The target is the FZ domain of Frizzled-3 from Drosophila melanogaster.

Target sequence: PNGLQCQPIAVSACQGLGYNMTALPNLAGHTNQLEAELQIAKLVPLIESGCSRRARFLLCSSLFPLCTPDVPRPVAACKLLCETVRGECMENAPPELMELWPSFLNCDGLPQPEKHELCMQI

Starting minibinder sequence: SKAKQRDNADFVLEFLLELAESLIGKGMTVKEFVKKIERLQRQGILTKLAVEAAKEKVAKRFN

The predicted pose of the binder on its target:
Amino acid sequence: PNGLQCQPIAVSACQGLGYNMTALPNLAGHTNQLEAELQIAKLVPLIESGCSRRARFLLCSSLFPLCTPDVPRPVAACKLLCETVRGECMENAPPELMELWPSFLNCDGLPQPEKHELCMQI
Amino acid sequence: SKAKQRDNADFVLEFLLELAESLIGKGMTVKEFVKKIERLQRQGILTKLAVEAAKEKVAKRFN
């Protein structure tokens, strides 16, 4: 029973990202990992479509951002990564895949290294 | 797969290199930074693959 603290990513679909600890609330505003798990389950078809080899990282890091004591806020993906995945996945996607882009994920709202903001990118 | 994990480690690596530039630019030594990210690995925050890649790149860039 500490205040805000890092916790292990509990959802198997989002293991192997290069980090294992996350914090809430996430980019979607979830306050528990069950909410995030349900959201990622809806996004599995987008991930498995193969439209972008970076899609899994983007979507998982948005729902399970990196938590480390060295940075005061959880670390999510950079704007460029989001734009790259959106371009790769939506430009030639069939309509049913296009409907899967999550409404909580607005690339314009994500941090940018050129503004000296920490984030994860290519 | 191994190739997929390497790609994911690249995203974390860029974050770690940016963090290194920030902290070392404020006076942290490379040795101190390496100890910091090794601690993050031991605490289960970062994977071994991400930390090993960052140690290699930081040593080359800042030494």

All structures are computer models, and their binding effects are predicted rather than measured.

Introduced into the starting binder, p.Lys4Glu/p.Glu18Gln produces a large predicted gain in binding. Both positions lie in helix 1. Lys4 only grazes the like-charged target Arg56, whereas Glu4 forms a salt bridge with it. Glu18 has marginal contact with target Pro113 and Leu118, while Gln18 rests against Pro113 and hydrogen-bonds to the target backbone at Cys119. Charge matching and the new amide may both contribute, and the variant becomes the working design.

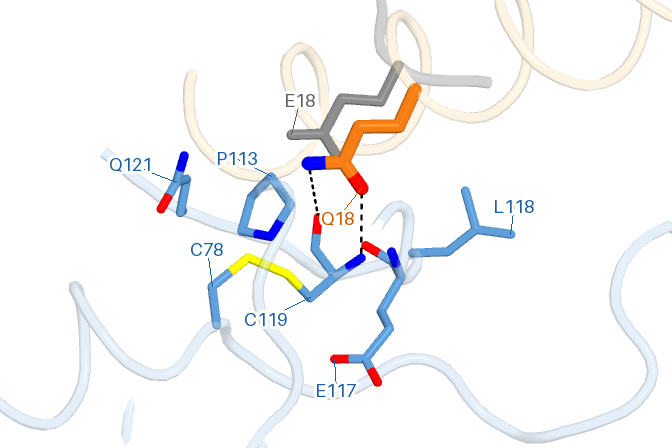
The p.Glu18Gln change, with the old side chain gray, the new one orange, and target residues including Pro113, Leu118 and Cys119 blue. Dashes in these pictures mark polar contacts in a single prediction; the text counts only contacts that most of the models share.

The binding prediction for p.Glu4Gln/p.Glu14Ile is a loss. Neutral Gln4 gives up the salt bridge to target Arg56. Further along helix 1, Ile14 touches target Gln121 as Glu14 does, and binder Phe11 gains a backbone hydrogen bond to that residue. The missing charge pair is the likelier cause, and neither change is kept.

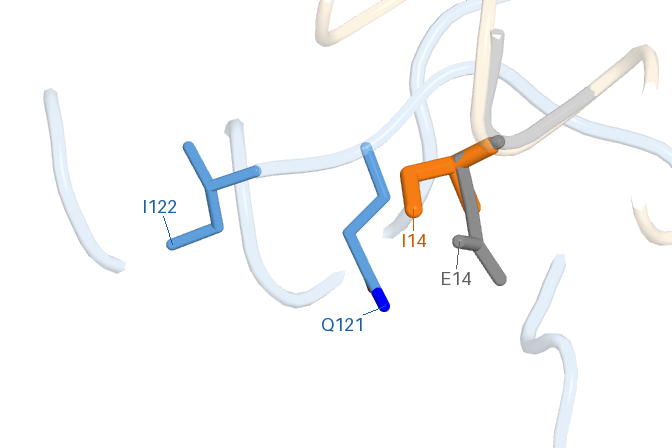
The p.Glu14Ile change beside target Gln121 and Ile122.

All told, the p.Asp7Ile/p.Asn8Asp/p.Lys36Met variant is predicted to bind far more weakly than the working design. It cannot be placed reliably on the target, so its contacts are unknown. The changes remove the binder charges that pair Asp7 with target Arg53 and Lys36, in helix 2, with target Asp70. They also replace Asn8, which hydrogen-bonds to the target Gly16 backbone, with an acid that cannot donate such a bond. Any of these could matter.

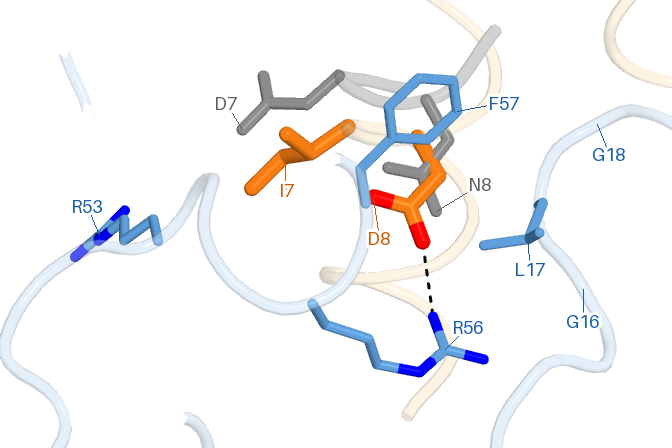
The p.Asp7Ile/p.Asn8Asp changes near target Gly16, Leu17, Arg53 and Phe57.

With p.Asp7Glu/p.Ser22Lys/p.Leu46Val, predicted binding improves. Asp7 pairs with target Arg53, while the longer Glu7 lies along Arg53 and forms salt bridges to both it and Arg54. Also in helix 1, Ser22 has no stable contact, but Lys22 reaches target Leu118 and hydrogen-bonds to the His116 backbone. Binder loop position 46 stays peripheral. Added reach at 7 and 22 plausibly explains the gain, and all three changes enter the working design.

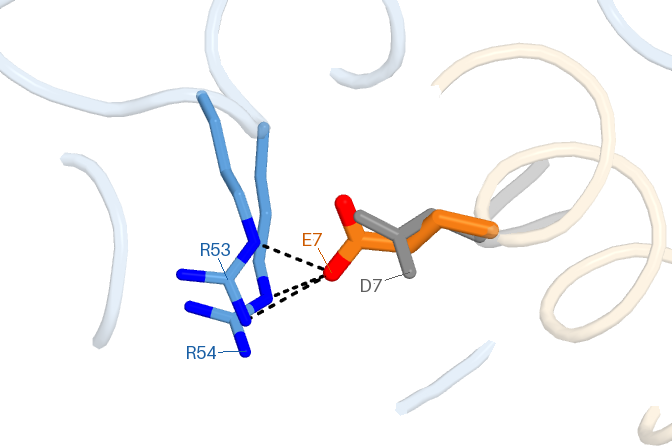
The p.Asp7Glu change beside target Arg53 and Arg54.

Introduced into the working design, p.Glu14Asn produces no net change in predicted binding. Both side chains sit against target Gln121, and only nonpolar packing shifts elsewhere. The negative charge at binder position 14 appears dispensable, but the change is not adopted.

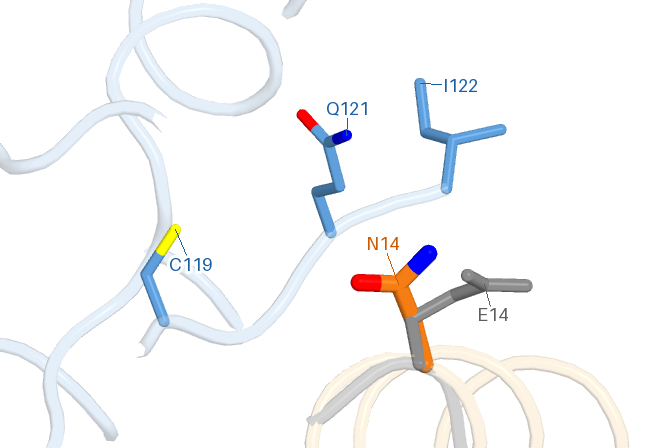
The p.Glu14Asn change near target Cys119, Gln121 and Ile122.

The computed result for p.Lys22His/p.Leu40Lys is a large loss in binding. His22 loses the hold that Lys22 has on target His116 and Leu118. In helix 2, Lys40 replaces a scarcely engaged leucine, adding a hydrogen bond to target Thr68 and a salt bridge to Asp70. Elsewhere, binder Glu7 and Val12 lose close packing with target Arg53 and Phe57, respectively. The new polar bonds apparently fail to offset the losses, and Lys40 may carry a cost of its own.

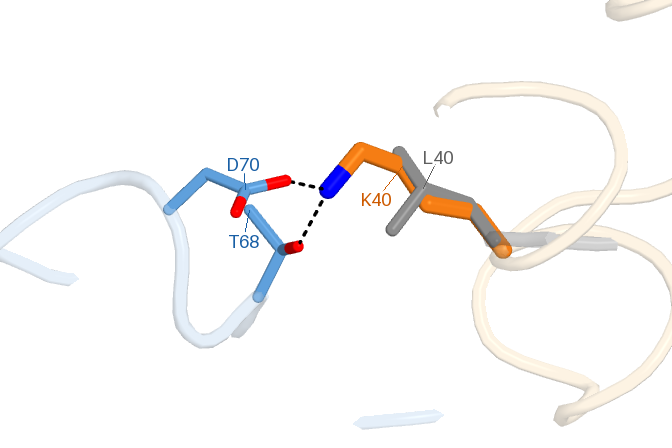
The p.Leu40Lys change beside target Thr68 and Asp70.

Overall, the p.Lys22Arg variant is expected to bind about as well as the working design. Arginine reproduces lysine's hydrogen bond to the target His116 backbone and its contact with Leu118. Either long, flexible, basic side chain seems to suit this site, and Lys22 stays.

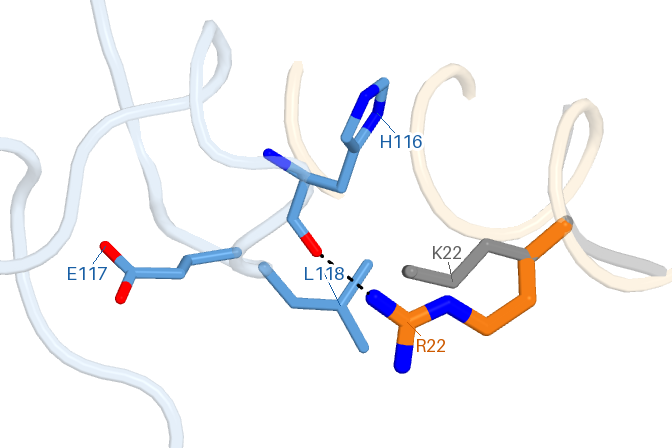
The p.Lys22Arg change near target His116, Glu117 and Leu118.

With p.Glu7Asp/p.Phe15Asn/p.Ile45Tyr, modelled binding weakens sharply. Phe15, in helix 1, covers a hydrophobic target patch of Leu66, Val71, Val75, Leu118 and Met120; Asn15 trades this for a hydrogen bond to the target Gln121 backbone. Asp7 no longer reaches target Arg54. In the binder loop, Tyr45 keeps the contacts of isoleucine and adds target Cys6 and Pro69. Uncovering the hydrophobic patch is probably a major cost, although this design does not isolate it.

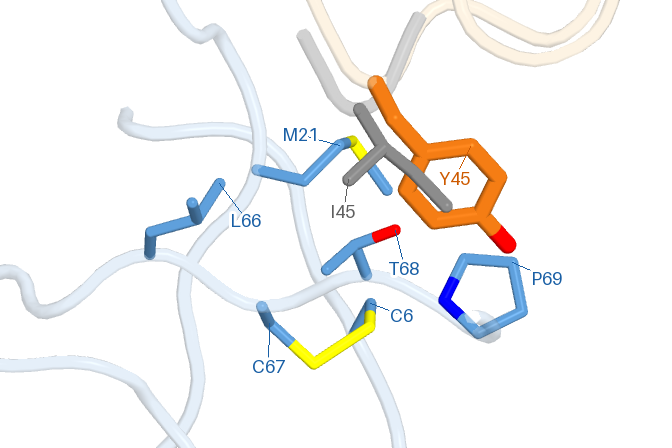
The p.Ile45Tyr change among target Cys6, Met21, Thr68 and Pro69.

Applied to the working design, p.Glu14Asn/p.Lys22Ile/p.Lys35Ala leaves predicted binding about the same. Asn14 stays against target Gln121 and adds a hydrogen bond to its backbone. Ile22 retains contact with target Leu118 without bonding to His116, and position 35 in helix 2 has no lasting contact in either form. Reaching Leu118 may therefore matter more than charge at binder position 22, unless the other changes compensate. None is carried forward.

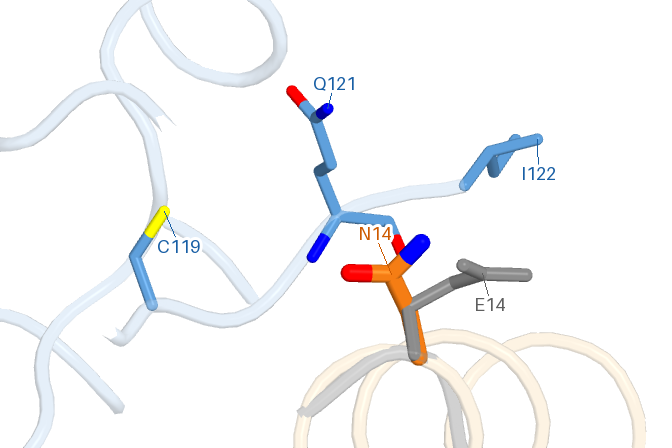
The p.Glu14Asn change in this combination, with target Cys119, Gln121 and Ile122.

The binding prediction for p.Thr47Gln is a loss. In the binder loop, Gln47 preserves threonine's hydrogen bonds and packing with target Gly18, and it also touches and hydrogen-bonds to target Asn20. The contacts do not explain the decline, and Thr47 is retained.

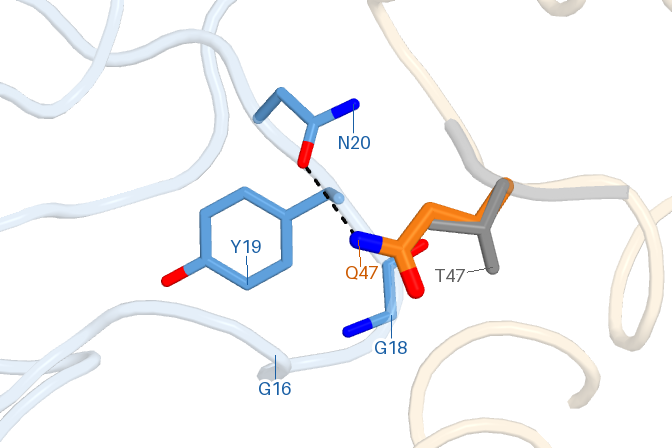
The p.Thr47Gln change near target Gly18, Tyr19 and Asn20.

Taken together, the p.Gln18Lys/p.Lys22Trp/p.Thr47Pro changes are predicted to weaken binding greatly. No dependable model of the complex emerges. In the working design, binder Gln18, Lys22 and Thr47 hydrogen-bond to the target backbone at Cys119, His116 and Gly18, respectively. Proline lacks both a backbone NH and threonine's hydroxyl, so it could disrupt the loop pairing, while the added charge and bulk in helix 1 may also interfere.

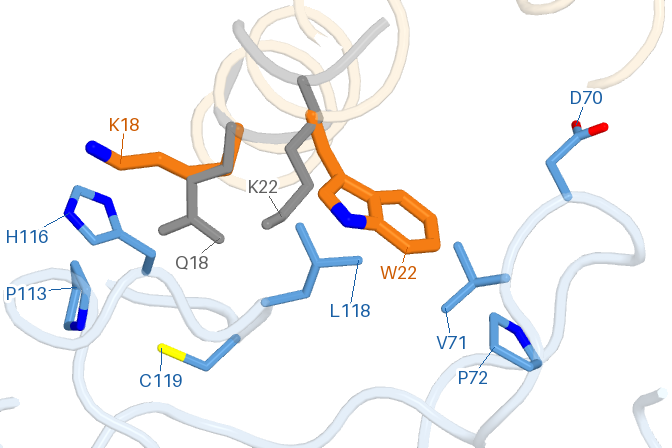
The p.Gln18Lys/p.Lys22Trp changes near target Pro113, His116, Leu118 and Cys119.

With p.Gln18Leu/p.Leu40Lys/p.Thr47Tyr, predicted binding falls steeply. The binder's placement is too uncertain for contacts to be assigned. Leu18 lacks the amide that bonds to target Cys119, Tyr47 puts a large ring where threonine fits against target Gly18, and Lys40 adds charge at the edge of the interface. Their individual effects cannot be separated.

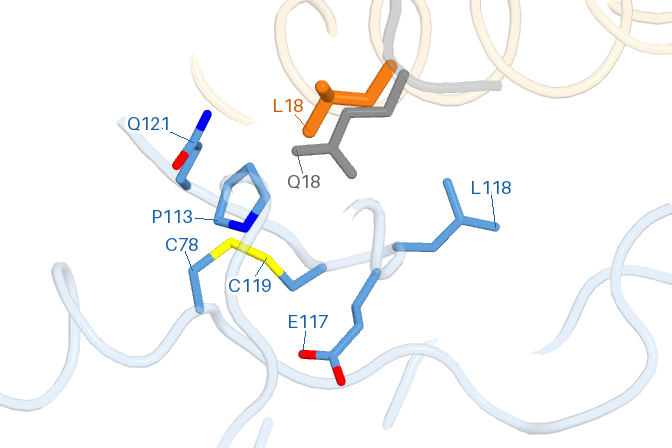
The p.Gln18Leu change near target Pro113, Leu118 and Cys119.

Introduced into the working design, p.Val12Ala/p.Lys36Glu/p.Ile45Ser produces a large computed loss in binding. The bound arrangement is unresolved, leaving only the former contacts as a guide. Binder Val12 lies against target Gly18 and Phe57, and Ile45 against target Met21 and Thr68, so smaller residues would probably bury less surface. Glu36 reverses the charge that pairs with target Asp70 and may repel it.

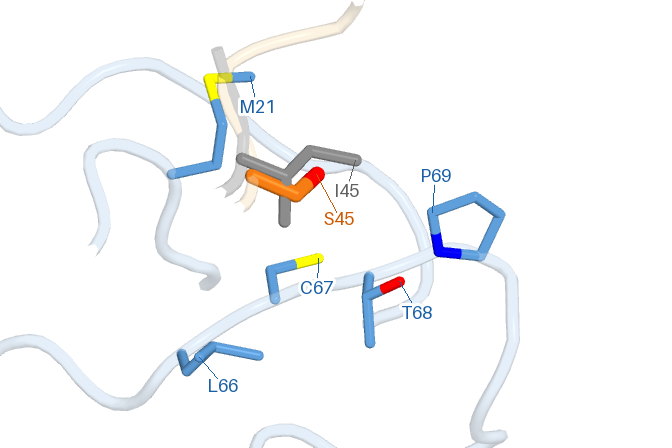
The p.Ile45Ser change near target Met21, Thr68 and Pro69.

The predicted effect of p.Phe11Ile/p.Val12His is a large loss in binding. In helix 1, the Phe11 ring lies among target Arg54, Phe57, Leu81, Gln121 and Ile122; Ile11 loses Arg54 and Leu81 while picking up Met120. His12 exchanges valine's contact with target Phe57 for Tyr19 and hydrogen-bonds to the Leu17 backbone. Binder Asn8 also loses its hold on target Gly16 and Leu17. A smaller residue at 11 beside a larger, more polar one at 12 seems to fit poorly, despite new backbone bonds from the binder loop.

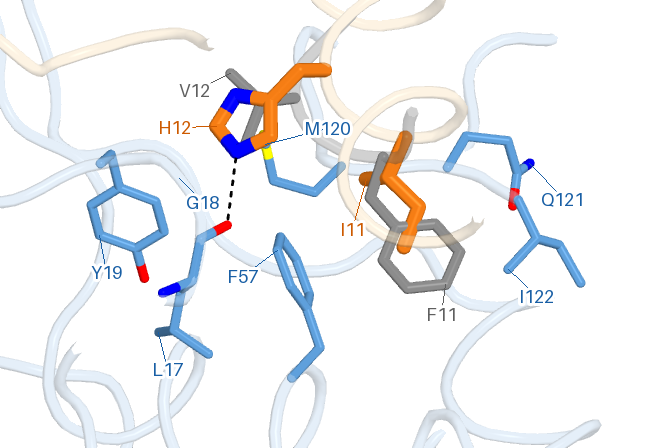
The p.Phe11Ile/p.Val12His changes among target Leu17, Tyr19, Phe57 and Met120.

All told, the p.Leu13Ala variant is predicted to bind the target far more strongly. Neither residue at this helix 1 position makes a persistent target contact, so the effect appears indirect. Binder Phe11 gains a backbone hydrogen bond with target Gln121, and binder Gln18 and Ile45 settle against target Pro113 and Pro69, respectively, while binder Gly44 loses its bond to target Asn20. Small, helix-favoring alanine may let the binder seat better, but similar contacts arise in designs that do not improve, so they cannot fully explain the gain. Ala13 joins the working design.

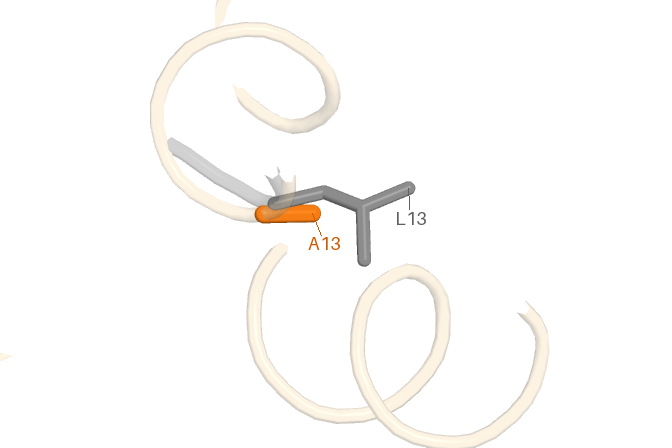
The p.Leu13Ala change, with no target residue close enough to be drawn.

With p.Glu7Trp/p.Gly44Met/p.Ile45Asn, predicted binding weakens. Trp7 touches target Arg53 and bonds to its backbone but forfeits the salt bridges to Arg53 and Arg54. In the binder loop, Met44 regains a backbone hydrogen bond to target Asn20, while Asn45 bonds to the target Cys67 backbone and loses isoleucine's contacts with Met21 and Pro69. The backbone bond between binder Phe11 and target Gln121 also disappears. The new hydrogen bonds seem a poor exchange for charge pairing and nonpolar contact.

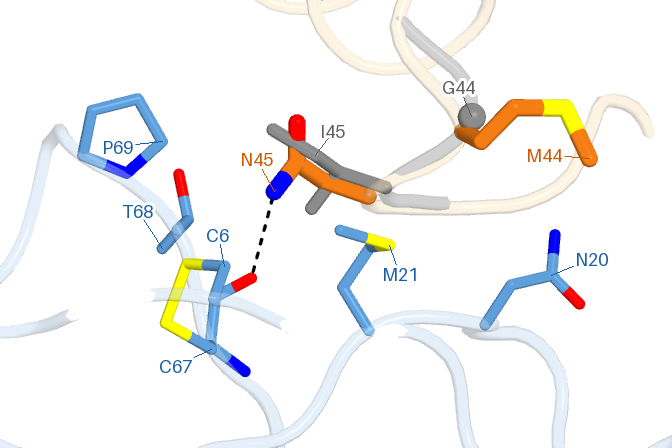
The p.Gly44Met/p.Ile45Asn changes near target Asn20, Met21, Cys67 and Thr68.

Added to the working design, p.Ala9Thr produces no appreciable change in modelled binding. Ala9, in helix 1, only skims target Leu17 and Gly18, and Thr9 only skims Leu17. Some packing by binder Glu7, Glu14 and Gln18 lapses without evident cost. This peripheral position appears to tolerate either small residue, and Ala9 stays.

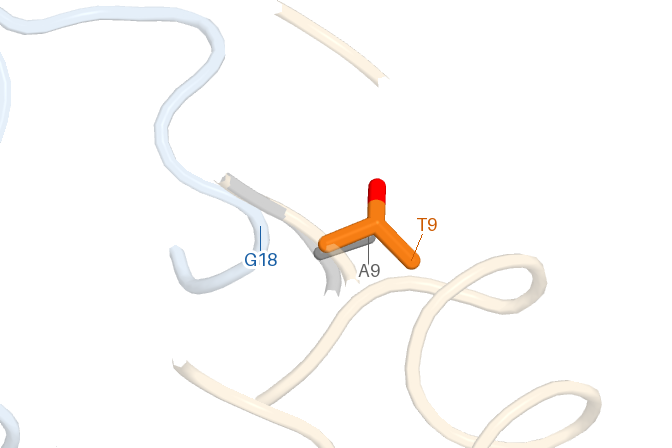
The p.Ala9Thr change beside target Gly18.

The binding prediction for p.Asn8Met/p.Phe11Trp is essentially no change. Trp11 keeps all of phenylalanine's target partners, suggesting that the site accepts a larger aromatic ring. Met8 remains against target Leu17 and Phe57 without the hydrogen bond to Gly16. The salt bridges from binder Glu4 to target Arg56 and from binder Glu7 to target Arg54 are lost, perhaps balanced by greater nonpolar burial. Neither change is adopted.

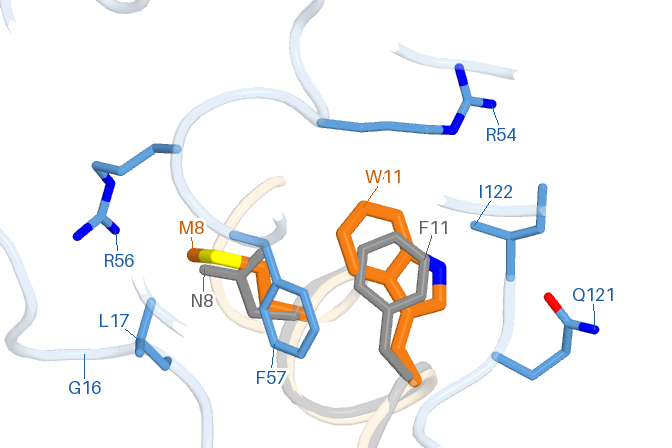
The p.Asn8Met/p.Phe11Trp changes among target Leu17, Arg54, Phe57 and Gln121.

On balance, the p.Glu7Gln/p.Gln18Val variant is expected to bind more weakly. Gln7 has glutamate's length without its charge, and the salt bridges to target Arg53 and Arg54 give way to glancing contact. Val18 keeps target Leu118 but loses Pro113 and the hydrogen bond to Cys119. Either loss could account for the result, which comes despite a new contact between binder Leu19 and target Leu118.

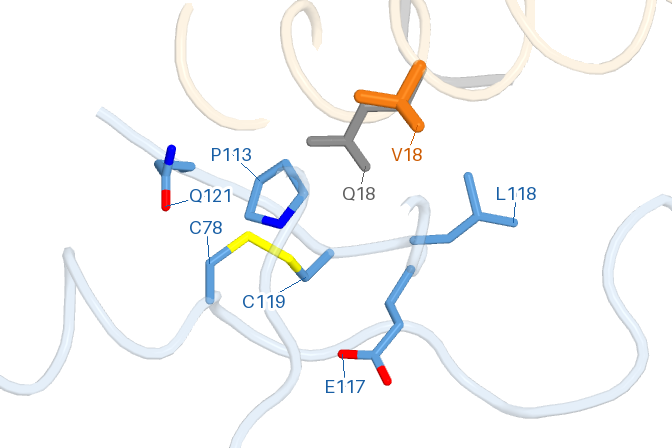
The p.Gln18Val change near target Pro113, Leu118 and Cys119.

The best design of the series is p.Lys4Glu/p.Asp7Glu/p.Leu13Ala/p.Glu18Gln/p.Ser22Lys/p.Leu46Val. It is predicted to bind far better than the starting binder, and its interface is modelled with confidence.

Final sequence: SKAEQRENADFVAEFLLQLAEKLIGKGMTVKEFVKKIERLQRQGIVTKLAVEAAKEKVAKRFN

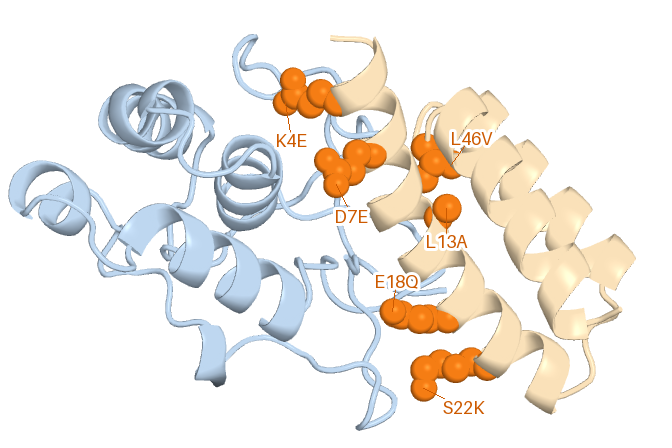
The whole final complex, with the target pale blue, the binder pale orange and the side chains that differ from the start as orange spheres.

Against this target, the predictions favor a nonpolar center on binder helix 1. It consists of an aromatic residue at 11 against target Phe57, Leu81 and Ile122, a compact valine at 12, and phenylalanine at 15 over the patch around target Leu66 and Val71. Complementary charges surround it, with binder Glu4 and Glu7 facing target Arg53, Arg54 and Arg56, and binder Lys36 facing target Asp70. Glutamine at 18 supplies a hydrogen bond to the target Cys119 backbone. Position 22 is best filled by a side chain that reaches target Leu118, either lysine or arginine, with isoleucine tolerated in combination.

In the binder loop, the favored residues are a hydrophobic Ile45 and a small Thr47, whose backbones pair with target Asn20 and Gly18. Away from direct contact, alanine is strongly preferred to leucine at binder position 13, while positions 9 and 14 allow some variation. The predictions argue against neutralizing or reversing the paired charges, shrinking the nonpolar anchors or making them polar, and enlarging residue 47, although most of this evidence comes from combined changes. Extra hydrogen bonds alone do not reliably improve predicted binding.